Interviewer: How does the starting design, an 86-residue minibinder, sit on its target, a bacterial CheW-like domain-containing protein?

The target is: MPYPSTDDTMRKLALFESGNLLCGLDIAHVQEINKNIAVTVVHRAPEYVRGVINLRGEIVTVVDLRTKFGFEPLAQDAEAQIVIVKQGDENIGLLVDTVSDVVVADAKDIEPPPSNLAGGISHFFKGIYKLEHGLVAILNLDELISGELTNNR

The starting binder is: MTKQQKKALKAYKKFLRLIKKFAKLYEKGEIDPKSELGKDVVKAYKYFMREPRKLGNDEEFKEEVKELFKEFDKYHMLLFILLISN

A model of the two together, with the target as the first chain:
């Protein structure tokens, strides 16, 4: 097996904003993006669960990324977007401030996140991709949604 | 150089000045990311990011930006810490 193939080094990242961060996620995980879709609040859910949406008959849990990262949540009347991602056989909604472009990133230019972030949130990120005048915080989808979303719903 | 390009350069230089100042204190263990200076760095960065468009092909501008971005390259991790902390 040759050292590393071009397929192994290049990643397409969907970009979106949450609070102060420009976040990225491998586009293979992204199913669709919904704008202005009403989220039904779930009263006994953890604080980072905004609620649920009805996606073509399927109930999809919506995770508030701002709350997950310790930022102030968006105002209820803000025009937020929901990025539908798939992990295994389950669809999950990520509530984000806005969706940006897609970039192609060389995995060699992705650095590991710093350890020991306050609140133990380092494991929500799998890498930092350097931009010319900024950065992309690449999300660890498994860690972001593990434990909250069982196969039972 | 256009007015927009000059404004962008001012913003880039302000951001770099602030994060360099923060980095020196942070390296010594003398400052917290949630400090006023840390918040000032984040604010300067957010203003800087609000200029997403191409700002033209002026060779003088492109050369200055290139040098500033070279200098920025070593602060990516510190910037991440500041952004996630505030």
């Amino acid at each position: 097996m040759p050292y590393p193939s071009t397929d192994d080094t290049m990643r397409k990242l969907a970009l979106f904003e949450s609070g102060n961060l420009l976040c990225g996620l491998d586009i293979a995980h992204v199913q669709e993006i919904n704008k202005n879709i009403a989220v039904t609040v779930v009263h006994r859910a953890p604080e980072y669960v905004r609620g649920v949406i009805n996606l073509r008959g399927e109930i999809v849990t919506v995770v508030d990324l701002r709350t997950k990262f310790g930022f102030e949540p968006l105002a209820q009347d803000a025009e937020a977007q929901i990025v539908i991602v798939k992990q295994g056989d389950e669809n999950i909604g990520l509530l984000v401030d806005t969706v940006s472009d897609v970039v192609v990133a060389d995995a060699k230019d992705i650095e590991p996140p710093p350890s020991n972030l306050a609140g133990g949130i380092s494991h929500f990120f799998k890498g930092i991709y350097k931009l010319e005048h900024g950065l992309v915080a690449i999300l660890n989808l498994d860690e972001l949604i593990s434990g909250e979303l069982t196969n039972n719903r | 150089m256009t007015k927009q390009q000059k404004k962008a350069l001012k913003a880039y230089k302000k951001f770099l000045r602030l994060i360099k100042k923060f980095a020196k204190l942070y390296e010594k263990g003398e400052i917290d990311p949630k400090s006023e200076l840390g918040k000032d760095v984040v604010k300067a960065y957010k203003y800087f990011m609000r200029e997403p468009r191409k700002l033209g092909n002026d060779e003088e501008f492109k050369e200055e930006v290139k040098e500033l971005f070279k200098e920025f390259d070593k602060y990516h991790m510190l910037l991440f810490i500041l952004l996630i902390s505030n």

Designer: It leans on its second and third helices. On helix 3, Phe80 and Ile84 cover a hydrophobic patch that includes target Leu21, Leu117 and Phe125, while Asp73 pairs with target Lys130. Helix 2 meets target Asn20, His133 and Gly134. Every structure and binding verdict here comes from computation rather than experiment.

Interviewer: If Tyr45Glu and Phe69Tyr are made in the binder, does binding suffer?

Designer: Yes, predicted binding suffers. Tyr45 on helix 2 rests against target Gly134, whereas glutamate only grazes target Asn20. On helix 3, the new Tyr69 keeps target Glu132 but loses His133. Lost packing may be the cost, though neither edit is isolated. The starting design remains the incumbent, the best so far.

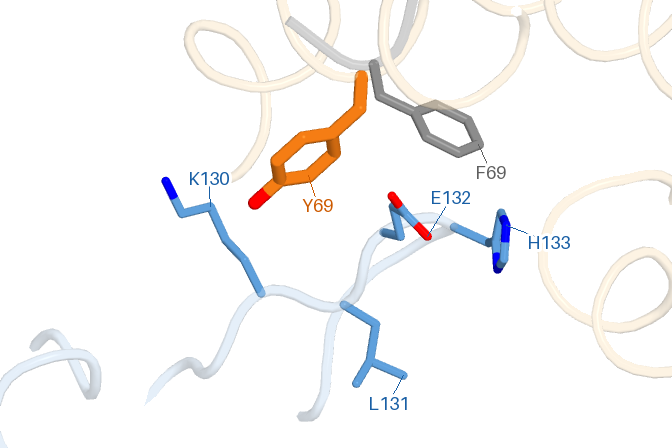
Phe69Tyr is shown near target Glu132 and His133, with the old side chain gray, the new one orange and target residues blue. Only one of the repeated predictions is pictured each time, with dashes for its possible hydrogen bonds; the discussion ignores those that don't recur across predictions.

Interviewer: What verdict would you give Met49Arg?

Designer: Favourable; predicted binding goes up. Methionine on helix 2 hardly reaches target His133, while arginine forms a salt bridge with Glu17 on a target strand. A long, positive side chain seems to put an underused position to work. This variant becomes the incumbent.

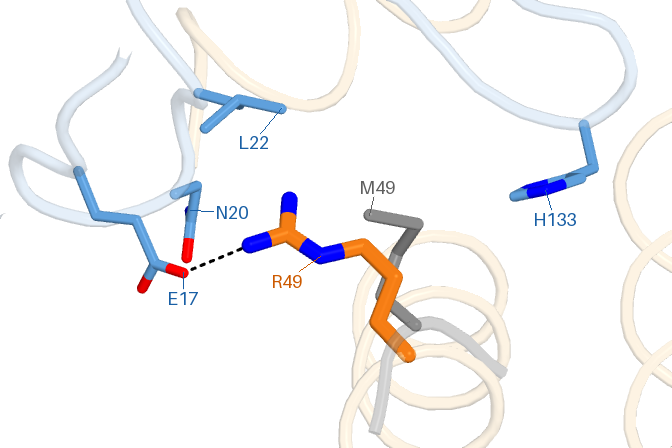
Met49Arg is shown with target Glu17, Asn20, Leu22 and His133.

Interviewer: Is the variant with Lys46Leu and Gly56Lys a better binder than the incumbent?

Designer: Yes, it is predicted to be better, and both edits carry forward. Position 46 trades a hydrogen bond to target Asn20 for packing against it, while loop position 56 has no stable contact either way. Binder Tyr12, Tyr45 and Arg49 gain hydrogen bonds to the target backbone at Glu132, Leu135 and Asn20, respectively, so the pair may improve the overall seating.

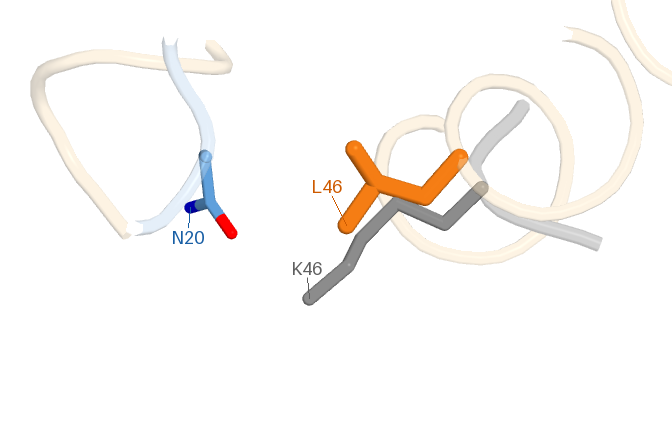
Lys46Leu is shown beside target Asn20.

Interviewer: After Ile84Val, does binding go down?

Designer: No, it stays about level in the prediction. Ile84 touches target Leu21, Phe69, Phe71, Leu117, Ile121 and Phe125; the shorter valine keeps Leu117 and Ile121. The contacts don't explain why that loss costs so little. The incumbent keeps isoleucine.

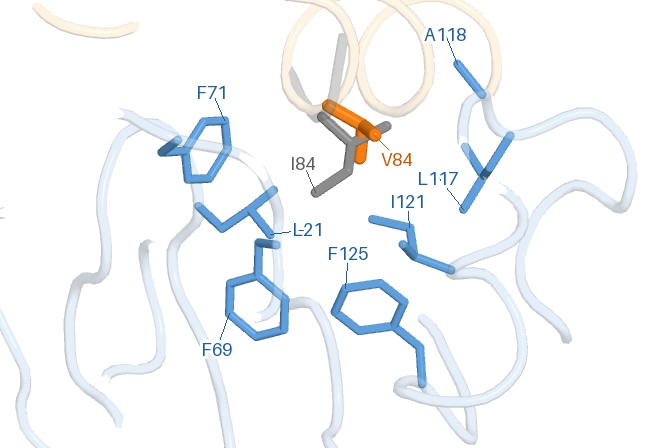
Ile84Val is shown among target Leu21, Phe69, Phe71, Leu117, Ile121 and Phe125.

Interviewer: Would binding suffer with Val65Leu and Met77Gly?

Designer: Yes, it is expected to. Met77 on helix 3 lies across target Glu111, Pro114 and Ile128, and glycine leaves only a faint touch on Pro114. Glycine also tends to destabilize helices. Leu65 meanwhile makes less contact with target Glu132 than valine does, so either edit could contribute. Neither is kept.

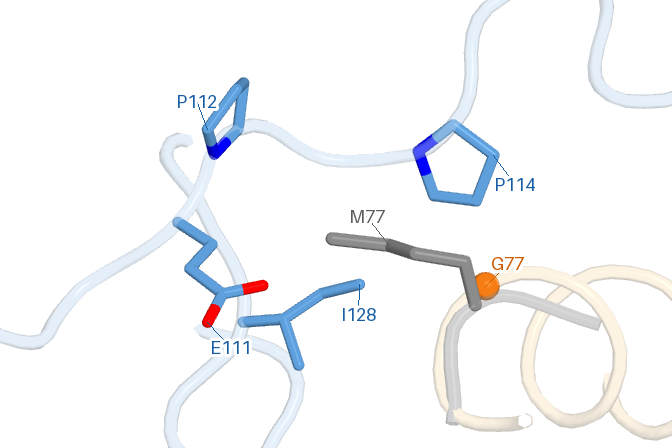
Met77Gly is shown with target Glu111, Pro114 and Ile128.

Interviewer: How would you judge Tyr12His with Asn86Leu?

Designer: Unfavourably; computed binding goes down, and both are dropped. Tyr12 on helix 1 hydrogen-bonds to the backbone of target Glu132, which the shorter histidine scarcely reaches. Terminal position 86 only skims target Asn20 and Phe71 with either residue. The lost bond may matter, as may thinner packing by binder Phe80 and Ile84.

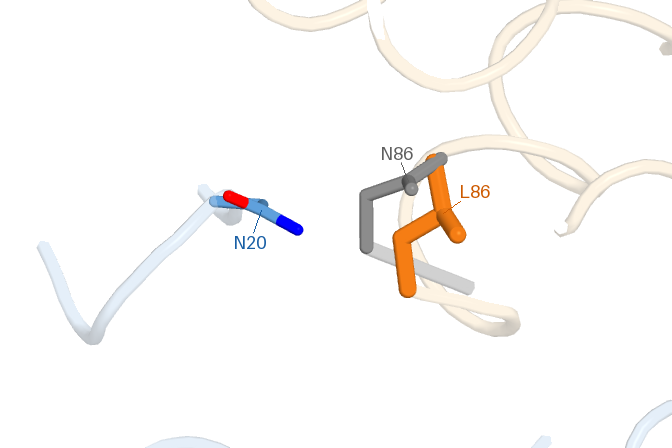
Asn86Leu is shown near target Asn20.

Interviewer: Does His76Phe with Asn86Lys make a better binder than the incumbent?

Designer: No, a poorer one by prediction, so the incumbent stands. Phenylalanine preserves the packing of binder His76 against target Lys130 and Leu135, but cannot make its hydrogen bond to target Glu111. Lys86 just brushes target Gly70. Binder Phe72 also loses packing, so the missing bond is only one possible cause.

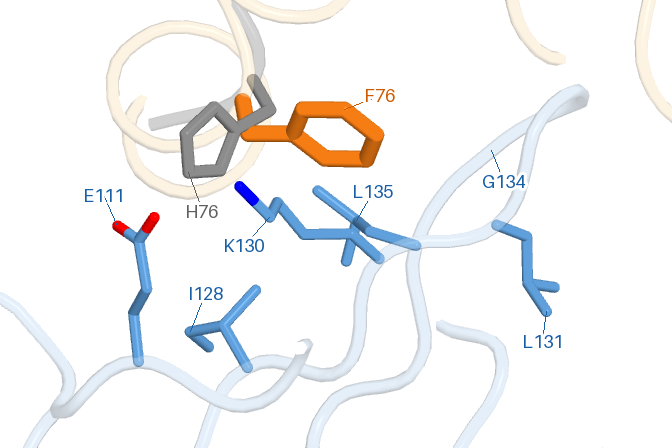
His76Phe is shown with target Glu111, Lys130 and Leu135.

Interviewer: Does binding fall after Phe72Leu and Ile84Val together?

Designer: No, modelled binding stays roughly level. Leu72 gives up the ring's contacts with target Lys130 and Leu135, while Val84 still reaches much of the hydrophobic patch. Binder Val42 picks up target Asn20, perhaps compensating in part. The ring at 72 seems dispensable here, but neither edit is adopted.

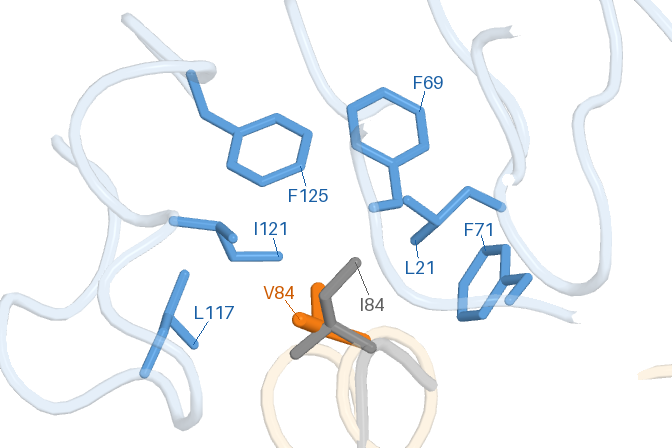
Ile84Val is shown with target Leu21, Leu117, Ile121 and Phe125.

Interviewer: If Ile31Val is made, does binding suffer?

Designer: No, it is predicted to hold steady. This binder loop position has no lasting target contact with either side chain, which probably explains the indifference. Ile31 stays.

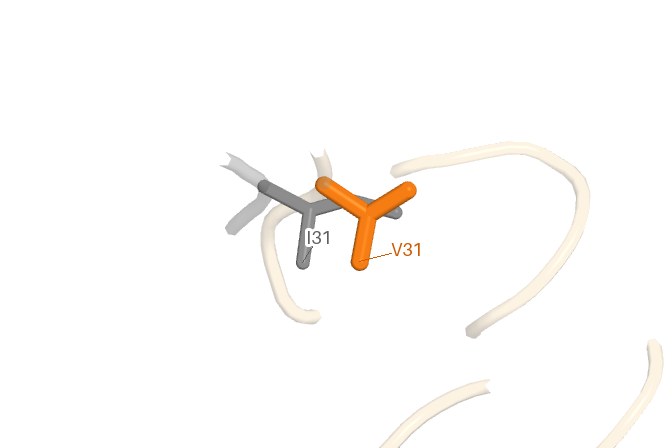
Ile31Val is shown with no target residue close enough to draw.

Interviewer: What is your verdict on Tyr12Leu?

Designer: Unfavourable; expected binding drops, so Tyr12 stays. Leucine has no hydroxyl to bond with the backbone of target Glu132, and binder Val65 loses that residue too. New contacts elsewhere, including a salt bridge from binder Arg53 to target Asp101, apparently fail to compensate.

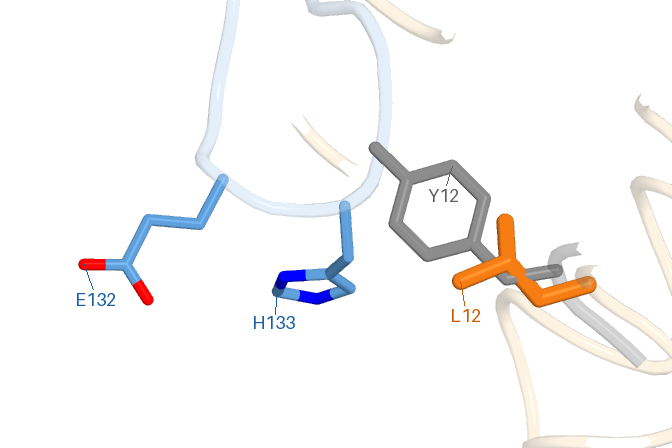
Tyr12Leu is shown near target Glu132 and His133.

Interviewer: Is the Ile81Met variant better than the incumbent?

Designer: No, their predicted binding is on par. Ile81 on helix 3 sits against target Pro114, whereas methionine only grazes target Leu117. That suggests this particular contact contributes little. The edit is left behind.

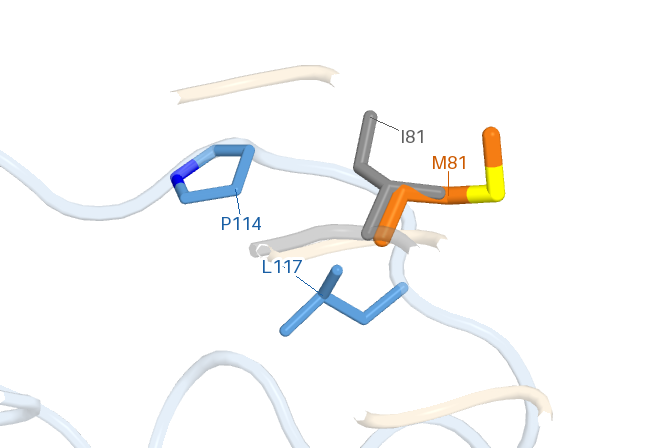
Ile81Met is shown with target Pro114 and Leu117.

Interviewer: After Val42Asn and Arg49Tyr, does binding go down?

Designer: Yes, computed binding goes down, and neither is kept. Position 42 remains at the fringe of target Asn20. Tyr49 rests on target Leu22 but forfeits arginine's salt bridge to target Glu17 and its hydrogen bond to the Asn20 backbone. That fits a preference for arginine here, although the other edit may contribute.

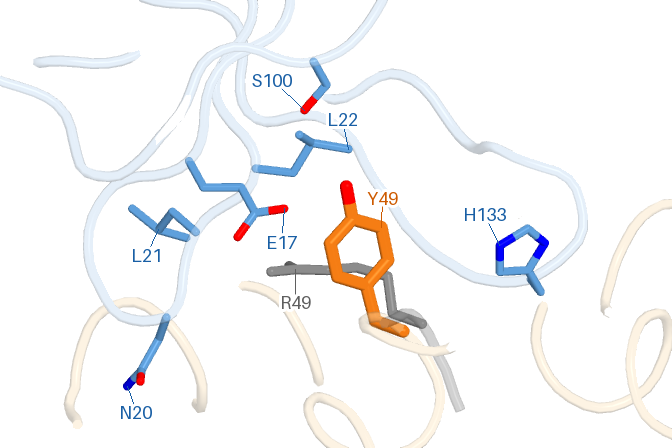
Arg49Tyr is shown with target Glu17, Asn20 and Leu22.

Interviewer: Would Leu46Phe with Phe48Gln hurt binding?

Designer: Yes, the prediction is weaker binding, so the incumbent holds. Phe46 still lies against target Asn20, and Gln48 replaces packing on target His133 with hydrogen bonds to it. However, binder Tyr45 and Arg49 lose their bonds to the target backbone, and the bridge to target Glu17 breaks. The new bonds seem not to repay those losses.

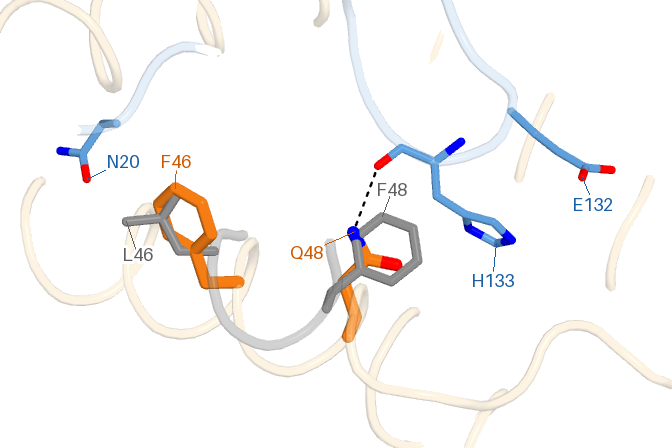
Phe48Gln and Leu46Phe are shown with target Asn20, Glu132 and His133.

Interviewer: What verdict do Pro52Asn and Phe69Arg get?

Designer: Favourable; modelled binding rises, making this the incumbent. Asn52 meets target His133, where proline has no steady contact. Arg69 exchanges packing on target Lys130 and Glu132 for a hydrogen bond to the backbone of target Leu131. Binder Arg53 gains a bond to target Ser100, though binder Tyr12 loses its own to Glu132. Removing proline may relax helix 2, but the credit belongs to the pair.

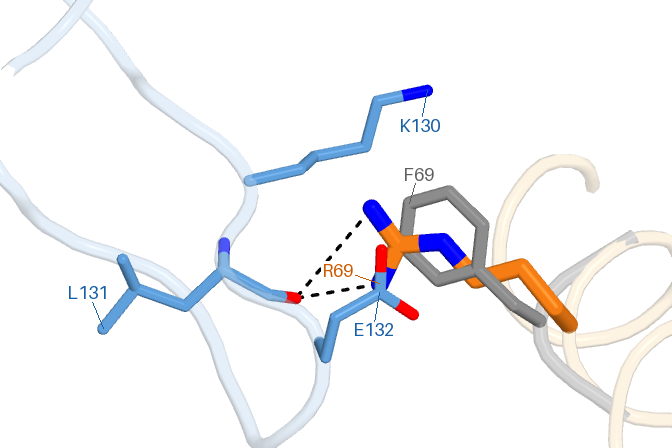
Phe69Arg is shown with target Lys130, Leu131 and Glu132.

Interviewer: Is the variant with Leu46Lys and Met77Asp better than that incumbent?

Designer: No, it is predicted to bind more poorly and is set aside. Lys46 swaps packing for a hydrogen bond to target Asn20. Asp77 keeps target Pro114 but loses Glu111 and Ile128. A short, negative side chain plausibly suits that partly hydrophobic, partly acidic surface badly, though the edits are not separated.

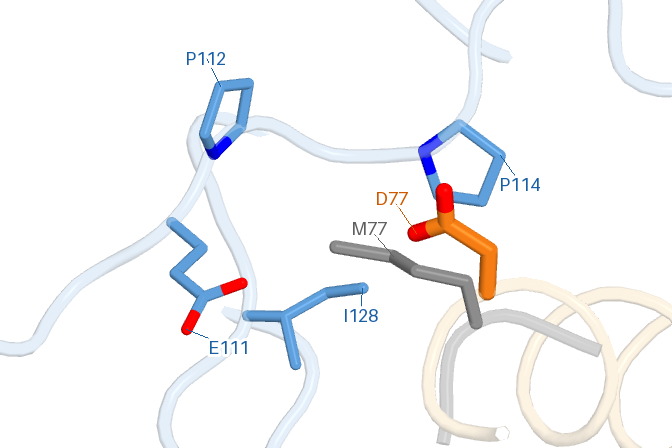
Met77Asp is shown with target Glu111, Pro114 and Ile128.

Interviewer: Does binding drop after His76Asp?

Designer: No, expected binding stays about level. Aspartate retains packing against target Lys130 and Leu135 and adds a salt bridge to that lysine, but the hydrogen bond to target Glu111 gives way to neighbouring negative charges. Gain and penalty may cancel. His76 stays.

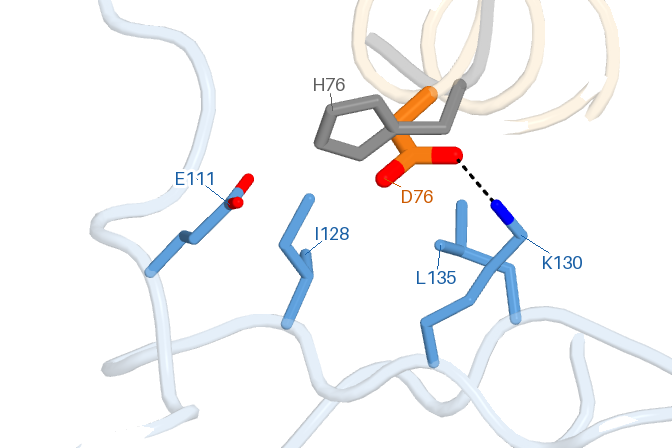
His76Asp is shown with target Glu111, Lys130 and Leu135.

Interviewer: If Asp73Asn and Leu83Tyr are made, does binding suffer?

Designer: Yes, predicted binding is far worse, and both are discarded. In the incumbent, Asp73 bridges to target Lys130, while Leu83 nestles against target Asn20 and Leu21 and bonds to Asn20 through its backbone. The variant cannot be placed on the target reliably, so its contacts are unknown. Lost charge pairing and crowding by tyrosine are only conjectures.

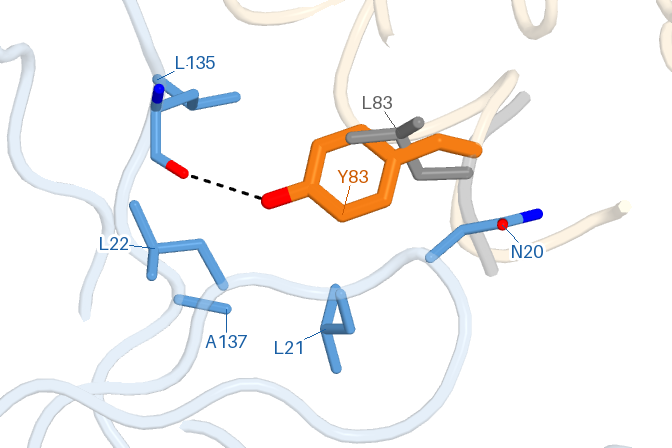
Leu83Tyr is shown with target Asn20, Leu21, Leu135 and Ala137.

Interviewer: Which design comes out best overall?

Designer: The one carrying Lys46Leu, Met49Arg, Pro52Asn, Gly56Lys and Phe69Arg. It is predicted to bind far better than the start, with a confidently modelled interface.

Its sequence is: MTKQQKKALKAYKKFLRLIKKFAKLYEKGEIDPKSELGKDVVKAYLYFRRENRKLKNDEEFKEEVKELRKEFDKYHMLLFILLISN

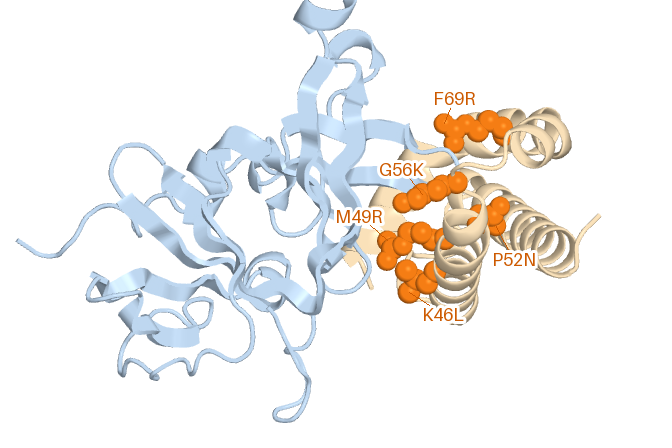
The whole final complex is shown with the target pale blue, the binder pale orange and side chains that differ from the start as orange spheres.

Interviewer: What does this target want from a binder?

Designer: The predictions favour a hydrophobic face on helix 3, with Met77, Phe80, Leu83 and Ile84 covering the target surface around Leu21, Pro114, Leu117 and Ile128. Valine is tolerated at 84, and the case for Phe80 rests on contacts alone. Beside that face, they favour polar partners for target Lys130 and Glu111, supplied by binder Asp73 and His76.

On helix 2, the clearest preference is arginine at 49, reaching target Glu17. The best design also sets Leu46 against target Asn20, Phe48 and Asn52 against target His133, and positive Arg53 and Lys56 beside target Asp101. Binder Tyr45 and Arg69 bond to the target backbone. Much of that evidence comes from paired edits or contacts alone.

The predictions disfavour leucine at binder position 12, at least while tyrosine there bonds to the target. They also disfavour the combinations that put glycine or aspartate at 77, remove the rings at 45 or 48, or put phenylalanine at 76, and above all the one that neutralizes Asp73 while enlarging Leu83.